Student: The target is a CHAP domain-containing protein from Bifidobacterium, perhaps only one domain of it, and the binder is a 67-residue minibinder.
Target sequence: MSRTSLTEASRSKSRATLSSGSWDLGSDIDPDARMTVREANNKTVQALINGRDEASVPAGFDPDHADGDTGNAYGFSQCTWWAYVRRHQLGLPAGSHMGNGADWADTARRLGYWVDNTPRVGDVICFARGQYGSDPFYGHVGIVENVGADGSVTTSECGSVCNGKPFSRTFTAEQAAQLQFIHY
Starting binder sequence: SMTLEQLFELREVLFIMNMLKNDGSEEFLSELFGNNPYAALKKNYTPEELAEKIEEVRREIEERMRQ

Predicted complex (target, then binder):
């Protein structure tokens, strides 16, 4: 459902706001908390490599590459803040200084992340400047929440005016093929 | 009239509308942003109208920043 909570909960508590007016991704996220830098040998990444992604992981990919994470450095409610926080919720790596949304794909490549044009659940979806309505100066990022059997991609995304409340878009497979996805 | 801060916020709302297929309805904006703070927005924009509005807001921001 396009209006279903990004945590996939069908109940209203998944959309509850924090008492300070900050975003609430369920009951357990403190938007001011510094998130722990992921240790090497990320168990979620290993599980994905050994299962869902076994046939697709690029030759020579190092799952222990530096993720660039020194804690949250993104402004509350920005698209980059949401991508960082949501990646942490999912147990997936994200860097603290990936730049503007349009810079994330190239920065991730430089750090050793696997990046391509094939969407997978949990990915950072990356938009070039102006792409599909994204900010013409900064670009945009979000998170892939679902990939349908038809190849459609459903996202969670935020913006500085959203007061920490993510919104969702759905892209066709053809549209998604034009985008970059940071896997891990 | 809008403050500079309000103009930056309006610009960001317009970008989100552009991403979400130009829906400016009071109901949609209220669900997404809480109370609708942007009464100047049309209920529906064509893509061309939205692009014009974004450019209008960009120009106003630039003018005010020039002093």
């Amino acid at each position: 459902m396009s209006r279903t909570s990004l945590t996939e909960a069908s109940r209203s508590k998944s959309r509850a706001t924090l008492s300070s007016g900050s975003w609430d991704l369920g009951s357990d996220i403190d938007p001011d908390a510094r998130m722990t830098v992921r240790e090497a040998n990320n168990k979620t990444v290993q599980a994905l490599i050994n299962g869902r992604d076994e046939a697709s992981v690029p030759a020579g990919f190092d799952p222990d590459h530096a993720d660039g994470d020194t804690g949250n450095a993104y402004g509350f409610s920005q698209c980059t803040w949401w991508a960082y926080v949501r990646r942490h919720q999912l147990g997936l790596p994200a860097g603290s200084h990936m730049g503007n949304g349009a810079d994330w794909a190239d920065t991730a490549r430089r750090l050793g992340y696997w990046v391509d044009n094939t969407p997978r659940v949990g990915d950072v979806i990356c938009f070039a400047r102006g792409q599909y309505g994204s900010d013409p100066f900064y670009g945009h990022v979000g998170i892939v929440e679902n990939v349908g059997a038809d190849g459609s991609v459903t996202t969670s995304e935020c913006g500085s005016v959203c007061n920490g409340k993510p919104f969702s878009r759905t892209f066709t497979a053809e549209q998604a093929a034009q985008l970059q996805f940071i896997h891990y | 009239s809008m403050t500079l801060e309000q103009l930056f916020e309006l610009r960001e709302v317009l970008f989100i509308m552009n991403m979400l297929k130009n829906d400016g309805s009071e109901e949609f904006l209220s669900e997404l942003f809480g109370n609708n703070p942007y009464a100047a927005l049309k209920k529906n924009y064509t893509p061309e109208e939205l692009a014009e509005k974004i450019e209008e807001v960009r120009r106003e921001i630039e003018e005010r920043m020039r002093q």
What is a CHAP domain, and where does the binder sit?

Tutor: CHAP domains are often found in enzymes that cut bacterial cell walls. The site combines a loop, Tyr132 to Tyr138, with strand residues His140, Glu157 and Phe167 to Phe171, and a short stretch from Gly159 to Cys162. It is greasy at Val161, Phe167 and Phe137, acidic at Asp135 and basic at Arg169. In the starting design, helix 1 of the binder does most of the work: Glu9, Glu12 and Val13 lie against the target's Val161, Phe15 against Asp135 and Pro136, Ile16 against Phe167, and Met19 and Leu20 against Phe167 and Arg169. From helix 2, Phe33 also reaches Val161. Both the complexes and the verdicts on binding are computer predictions; nothing here is measured.

Student: Take R11H + I16E first, both in helix 1. Arg11 has no lasting contact with the target, while Ile16 rests against the target's Phe167. What happens?

Tutor: This variant is expected to be a weaker binder than the starting design, which remains the working design. The model offers no placement of the new side chains that can be trusted, so only the old contacts can guide us. Glutamate puts a charge where a greasy side chain met Phe167, a likely mismatch, though the two edits can't be separated.

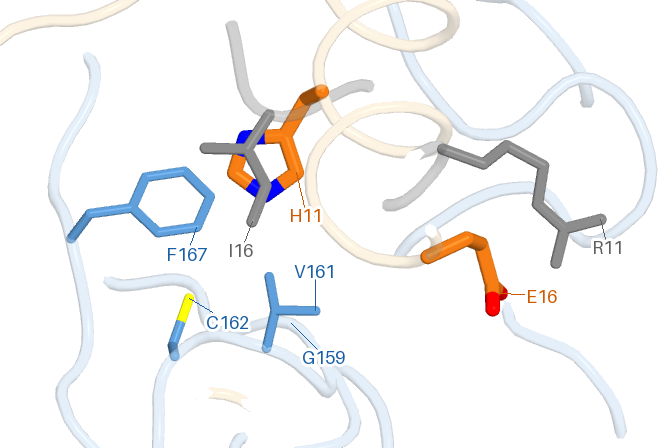
R11H + I16E laid onto the earlier pose, with the old side chains gray, the new ones orange and the target's Gly159, Val161, Cys162 and Phe167 blue. Only one of the repeated predictions is pictured each time, with dashes for its possible hydrogen bonds; the description keeps to bonds found in a majority of the models.

Student: Next is N18Q + M19W + L20V, further along helix 1. Asn18 only grazes the target's Gly133. Met19 touches Gly133, Ser134, His140, Phe167 and Arg169, and its backbone hydrogen-bonds to Arg169. Leu20 meets Phe167 and Arg169. Does the trio help?

Tutor: No, the calculation disfavors it, and the working design is unchanged. Again the new contacts can't be modelled reliably. Tryptophan is much bulkier than methionine, so it may not fit where Met19 touches so many residues, but with three edits at once the blame can't be assigned.

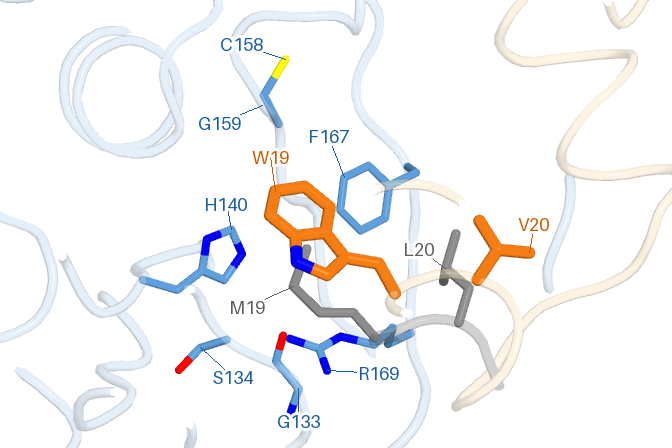
M19W and L20V laid onto the earlier pose, near the target's Gly133, Ser134, His140, Cys158, Gly159, Phe167 and Arg169.

Student: What about A40G, in a loop of the binder where Ala40 has no lasting contact with the target?

Tutor: It is expected to be a weaker binder, so Ala40 stays. The contacts don't explain this: the old residue makes none, and the new pose is too uncertain to read. Glycine does make a chain more flexible, which may count against it.

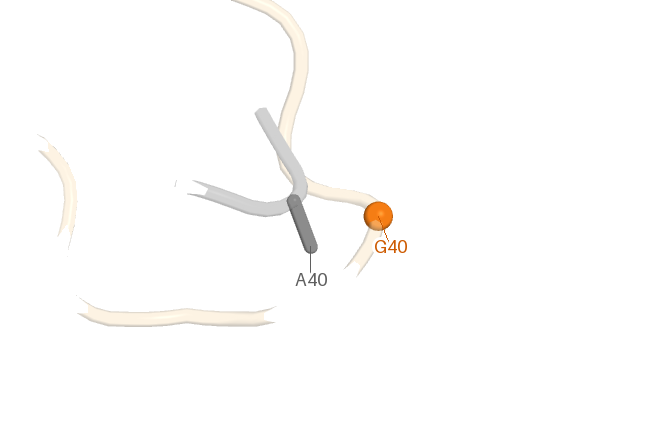
A40G in the binder loop, with no target residue close enough to be drawn.

Student: E12F replaces a helix 1 glutamate that lies against the target's Val161 but also sits near Asp135, which carries the same charge. Does removing that charge pay off?

Tutor: Not according to the prediction, which makes this variant the weaker binder; Glu12 is kept. On charge and greasiness alone, phenylalanine looks reasonable beside Val161. With no dependable pose for Phe12, the reason stays open.

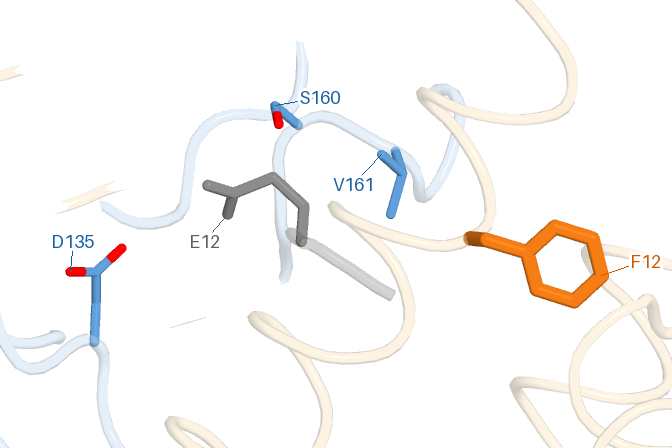
E12F laid onto the earlier pose, near the target's Asp135, Ser160 and Val161.

Student: Then F33I, in helix 2, where Phe33 rests against the target's Val161.

Tutor: F33I is favored by the calculation and joins the working design. Ile33 itself no longer holds on to the target. Its neighbors do more: Leu32 takes up Val161, Phe28 meets Cys162, and Glu31 forms a salt bridge with the target's Lys165. Met19 gives up its touch on Ser134 and its backbone hydrogen bond to Arg169. Perhaps the smaller side chain lets the rest of helix 2 come closer.

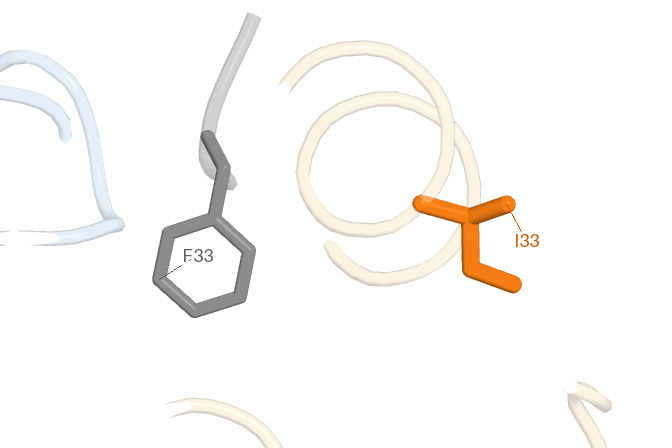
F33I in helix 2, with the old binder laid onto the new pose and no target residue close enough to be drawn.

Student: On that design, N22V changes a loop residue just after helix 1. Asn22 has no lasting contact with the target here. Does valine give it one?

Tutor: It doesn't, and the variant is expected to be a weaker binder, so Asn22 stays. The whole pose shifts, and the salt bridge between Glu31 and the target's Lys165 disappears. Losing that pairing of opposite charges may be part of the cost.

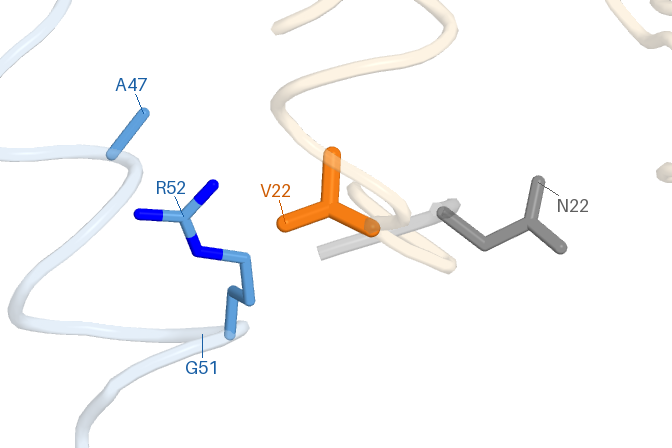
N22V in the binder loop, with the old binder laid onto the new pose, near the target's Ala47, Gly51 and Arg52.

Student: I16L + E27D looks gentle. Ile16 lies against the target's Phe167, and Glu27, in helix 2, just brushes Trp23 of the target.

Tutor: Yet it is strongly disfavored by the calculation, and neither edit is kept. Leucine is as greasy as isoleucine, so loss of greasiness can't be the reason; the different shape might matter. The new pose is too unsure to test that, and the two edits come together.

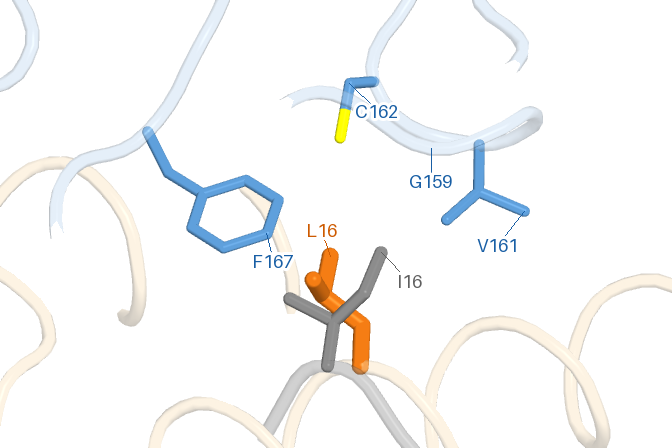
I16L in helix 1, near the target's Gly159, Val161, Cys162 and Phe167.

Student: Now D23G + N36Y + R58H, spread over two loops and helix 3. Asp23 and Arg58 have no lasting contact with the target, and Asn36 makes only slight contact with Val161. What do they do?

Tutor: Together they are expected to make a much stronger binder, and all three enter the working design. Gly23 forms a backbone-to-backbone hydrogen bond with the target's Thr170. Tyr36 lies against Val161, and its side chain hydrogen-bonds to that residue's backbone. His58 rests on Phe137. Elsewhere, Phe15 also reaches Phe137, Ile16 reaches Cys162 and Met19 regains Ser134, while Glu9 lets go of Val161. Aromatic side chains plausibly suit these greasy spots, but no variant shows which of the three edits matters most.

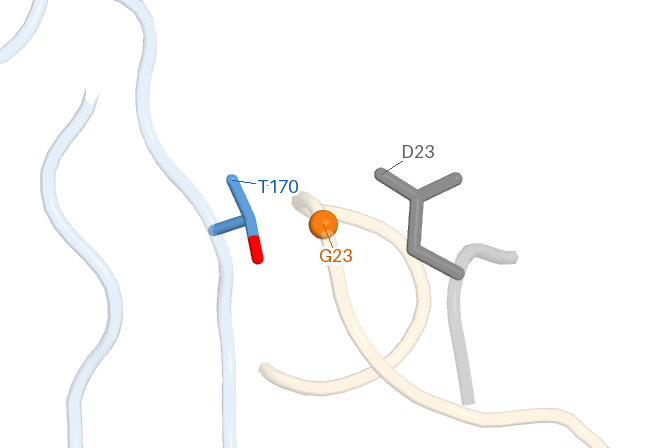
D23G in the binder loop, with the old binder laid onto the new pose, near the target's Thr170.

Student: With those in place, I16V + E55I trims Ile16, which touches the target's Cys162 and Phe167, and changes Glu55, a helix 3 residue without a lasting contact.

Tutor: This pair is favored by the calculation, and both edits are carried forward. Val16 keeps Cys162 and Phe167, while Ile55 gains Pro136 and Phe137, where a greasy side chain is a natural match. The pose shifts too: Arg11 now forms a salt bridge with Asp135, and Phe15 trades Pro136 and Phe137 for Ser134 and His140. Phe28 loses Cys162. The gain belongs to the pair, not to either edit alone.

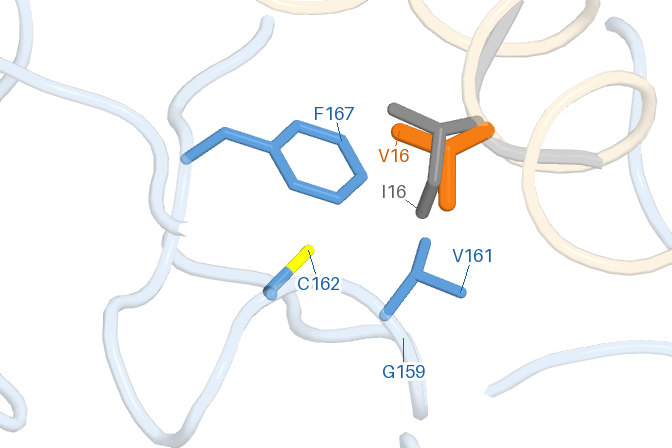
I16V in helix 1, with the old binder laid onto the new pose, near the target's Gly159, Val161, Cys162 and Phe167.

Student: N22V comes round again on this new background. Asn22 now touches the target's Tyr132, and its backbone hydrogen-bonds to Arg169.

Tutor: This time the variant is expected to be a much weaker binder, and Asn22 remains. Val22 keeps both the touch on Tyr132 and the backbone hydrogen bond, though the pose shifts. The contacts therefore don't explain the size of the drop; a polar side chain may simply suit this loop better.

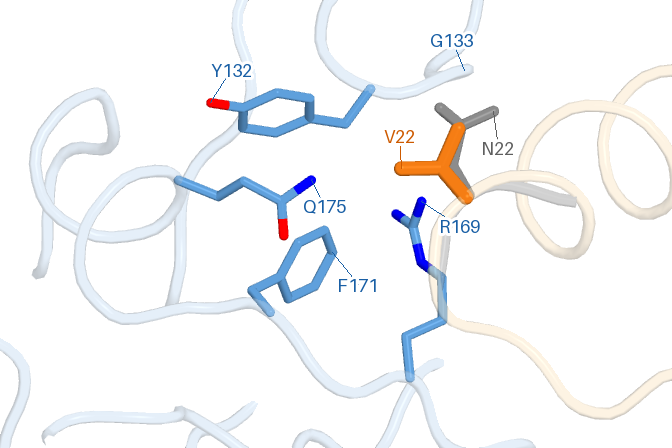
N22V in the binder loop, near the target's Tyr132, Gly133, Arg169, Phe171 and Gln175.

Student: Does S25N, in the same loop, bring a contact that Ser25 lacks?

Tutor: Only a slight one, with the target's Ser168, and the variant is disfavored by the calculation. Ser25 stays. Nothing else in the contacts changes, so they give no reason for the loss.

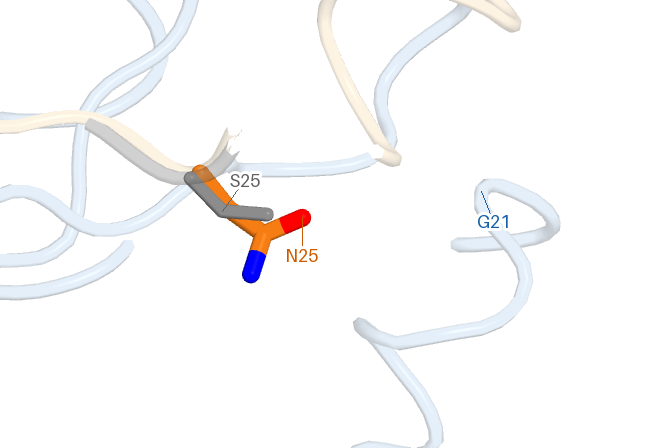
S25N in the binder loop, near the target's Gly21.

Student: And S30K, which puts a positive charge in helix 2 where Ser30 has no lasting contact?

Tutor: It is expected to bind about as well as the working design, which is left as it is. Lys30 finds no lasting partner on the target either, so the new charge probably has little to act on.

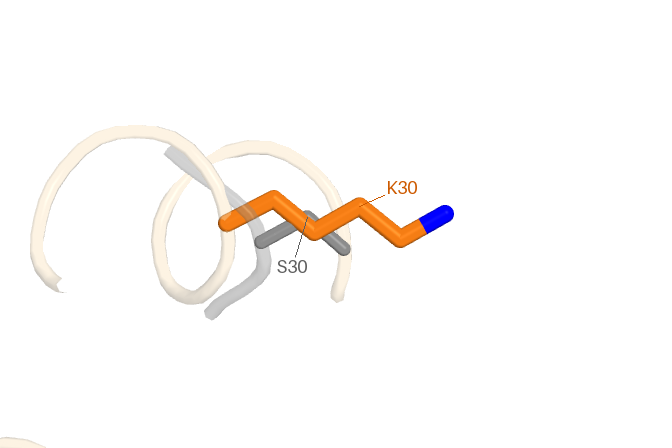
S30K in helix 2, with no target residue close enough to be drawn.

Student: R11Y goes back to helix 1, where Arg11 now holds the target's Asp135 through a salt bridge. Can tyrosine replace it?

Tutor: The prediction is a much weaker binder, so Arg11 is retained. Tyr11 hydrogen-bonds to Asp135 and lies against it and Phe137. Val16 and Tyr36 both gain Val161, and Glu12 is no longer close to Asp135. Against that, Phe15 loses Ser134 and His140. Tyrosine is uncharged, so the likely cost is the missing positive partner for Asp135.

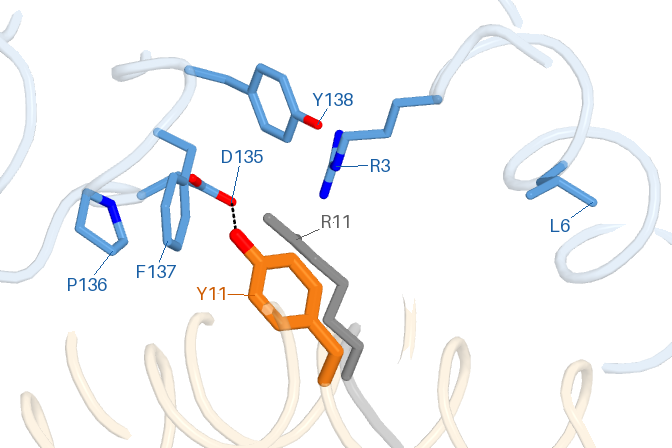
R11Y in helix 1, near the target's Arg3, Leu6, Asp135, Pro136, Phe137 and Tyr138.

Student: R11Y + S25N pairs two edits already seen singly. Do they compensate for each other?

Tutor: They don't; the pair is strongly disfavored by the calculation, and neither is adopted. Tyr11 again has a hydrogen bond to Asp135 and a contact with Phe137, but no salt bridge. Asn25 just grazes Ser168. The pose shifts: Val16 gains Val161, but Ile55 loses Pro136 and His58 loses Tyr138. The absent charge on residue 11 is again a plausible cause.

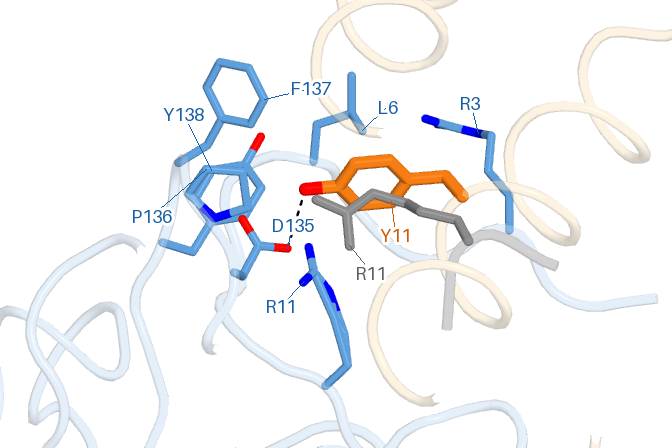
R11Y in the paired variant, near the target's Arg3, Leu6, Arg11, Asp135, Pro136, Phe137 and Tyr138.

Student: E9N sits near the start of helix 1, where Glu9 makes only a passing contact with the target's Val161.

Tutor: A much weaker binder is expected, and Glu9 is kept. Locally things look better: Asn9 lies against Val161, Tyr36 does too, and the side chain of Asn18 hydrogen-bonds to the backbone of Gly133. But Ile55 loses Pro136 and His58 loses Tyr138. Weaker contact between helix 3 and the loop may be part of the answer, though hardly a full one.

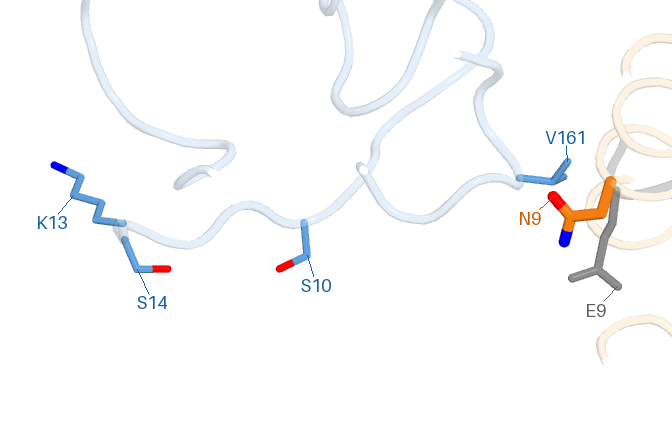
E9N in helix 1, near the target's Ser10, Lys13, Ser14 and Val161.

Student: What does N18T do, given that Asn18 rests against the target's Gly133?

Tutor: It is expected to be a weaker binder, so Asn18 stays. Thr18 still touches Gly133. The one recorded loss is Ile55's contact with Pro136, which may contribute.

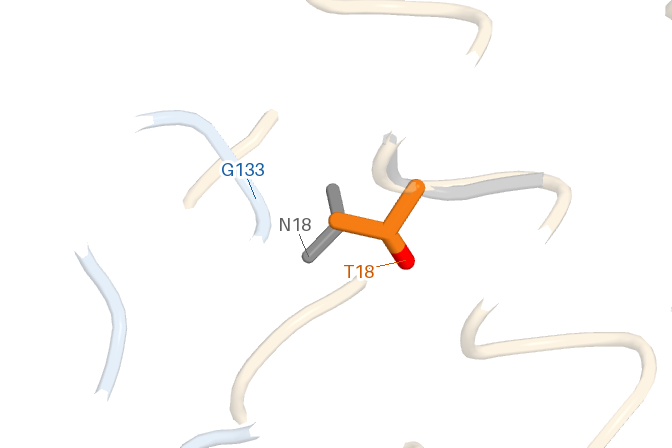
N18T in helix 1, near the target's Gly133.

Student: R11Y + N22V joins two more familiar edits, one at the salt bridge to Asp135 and one in the loop by Tyr132.

Tutor: The calculation strongly disfavors this pair, and the working design stands. Tyr11 now lies against the target's Arg3 and Phe137 and has no link to Asp135 at all. Val22 keeps Tyr132 and the backbone hydrogen bond to Arg169. In a shifted pose, Phe15 swaps His140 for Pro136, Asn18 bonds through its side chain to the backbone of Gly133, and Tyr36 gains Val161, but Ile54 and Ile55 both leave Pro136. An unpaired Asp135 fits the result, though N22V may add its own cost.

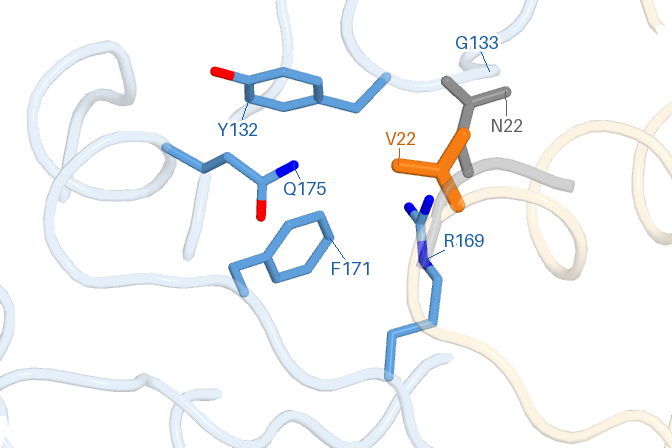
N22V in the paired variant, near the target's Tyr132, Gly133, Arg169, Phe171 and Gln175.

Student: R11Y + F15K removes the positive charge at residue 11 and places one at residue 15, where Phe15 touches the target's Ser134, Asp135 and His140.

Tutor: This variant is expected to bind about as well as the working design, so nothing is carried forward. Lys15 forms a salt bridge with Asp135, and Tyr11 hydrogen-bonds to the same residue. The side chain of Asn18 bonds to the backbone of Gly133, Glu12 is no longer near Asp135, and His58 loses Tyr138. Since R11Y alone is predicted to be far weaker, the new lysine plausibly makes up for the lost arginine.

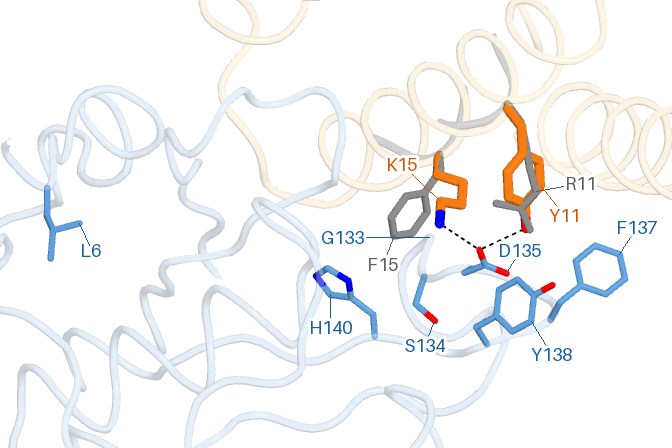
R11Y + F15K in helix 1, near the target's Leu6, Gly133, Ser134, Asp135, Phe137, Tyr138 and His140.

Student: Which design comes out best overall?

Tutor: The one holding F33I, D23G + N36Y + R58H, and I16V + E55I. It is expected to be a much stronger binder than the starting design.
Final binder sequence: SMTLEQLFELREVLFVMNMLKNGGSEEFLSELIGNYPYAALKKNYTPEELAEKIIEVHREIEERMRQ

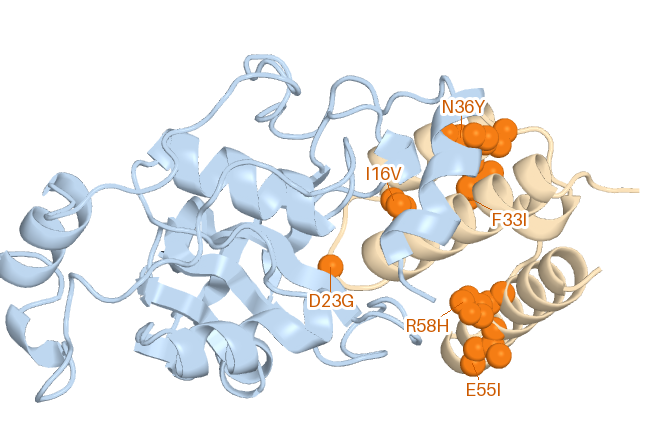
The whole final complex, with the target pale blue, the binder pale orange and the side chains that differ from the start shown as orange spheres.

Student: So what does this target want from a binder?

Tutor: The predictions favor a positive charge facing Asp135. Arginine at 11 supplies it, and lysine at 15 seems able to do so when 11 is tyrosine. At 16 they favor a compact greasy side chain against Cys162 and Phe167; glutamate and leucine fare worse there, though always alongside another edit. Met19 is best left in its crowded spot, with the same caution. In helix 3, Ile55 and His58 suit the Pro136 to Tyr138 loop, and Gly23 offers its backbone to Thr170, but all three arrive with other edits. Tyr36 does too, and its contact with Val161 doesn't last into the final design. Asparagine is favored at 22, where valine loses every time, and at 18. Glu9, Glu12, Ser25 and Ala40 are also better left alone, for reasons the contacts don't settle. Residue 30 seems tolerant. The main things to avoid are leaving Asp135 without a positive partner and judging an edit only by the contacts it adds, since several variants gain contacts and are still predicted to bind less well.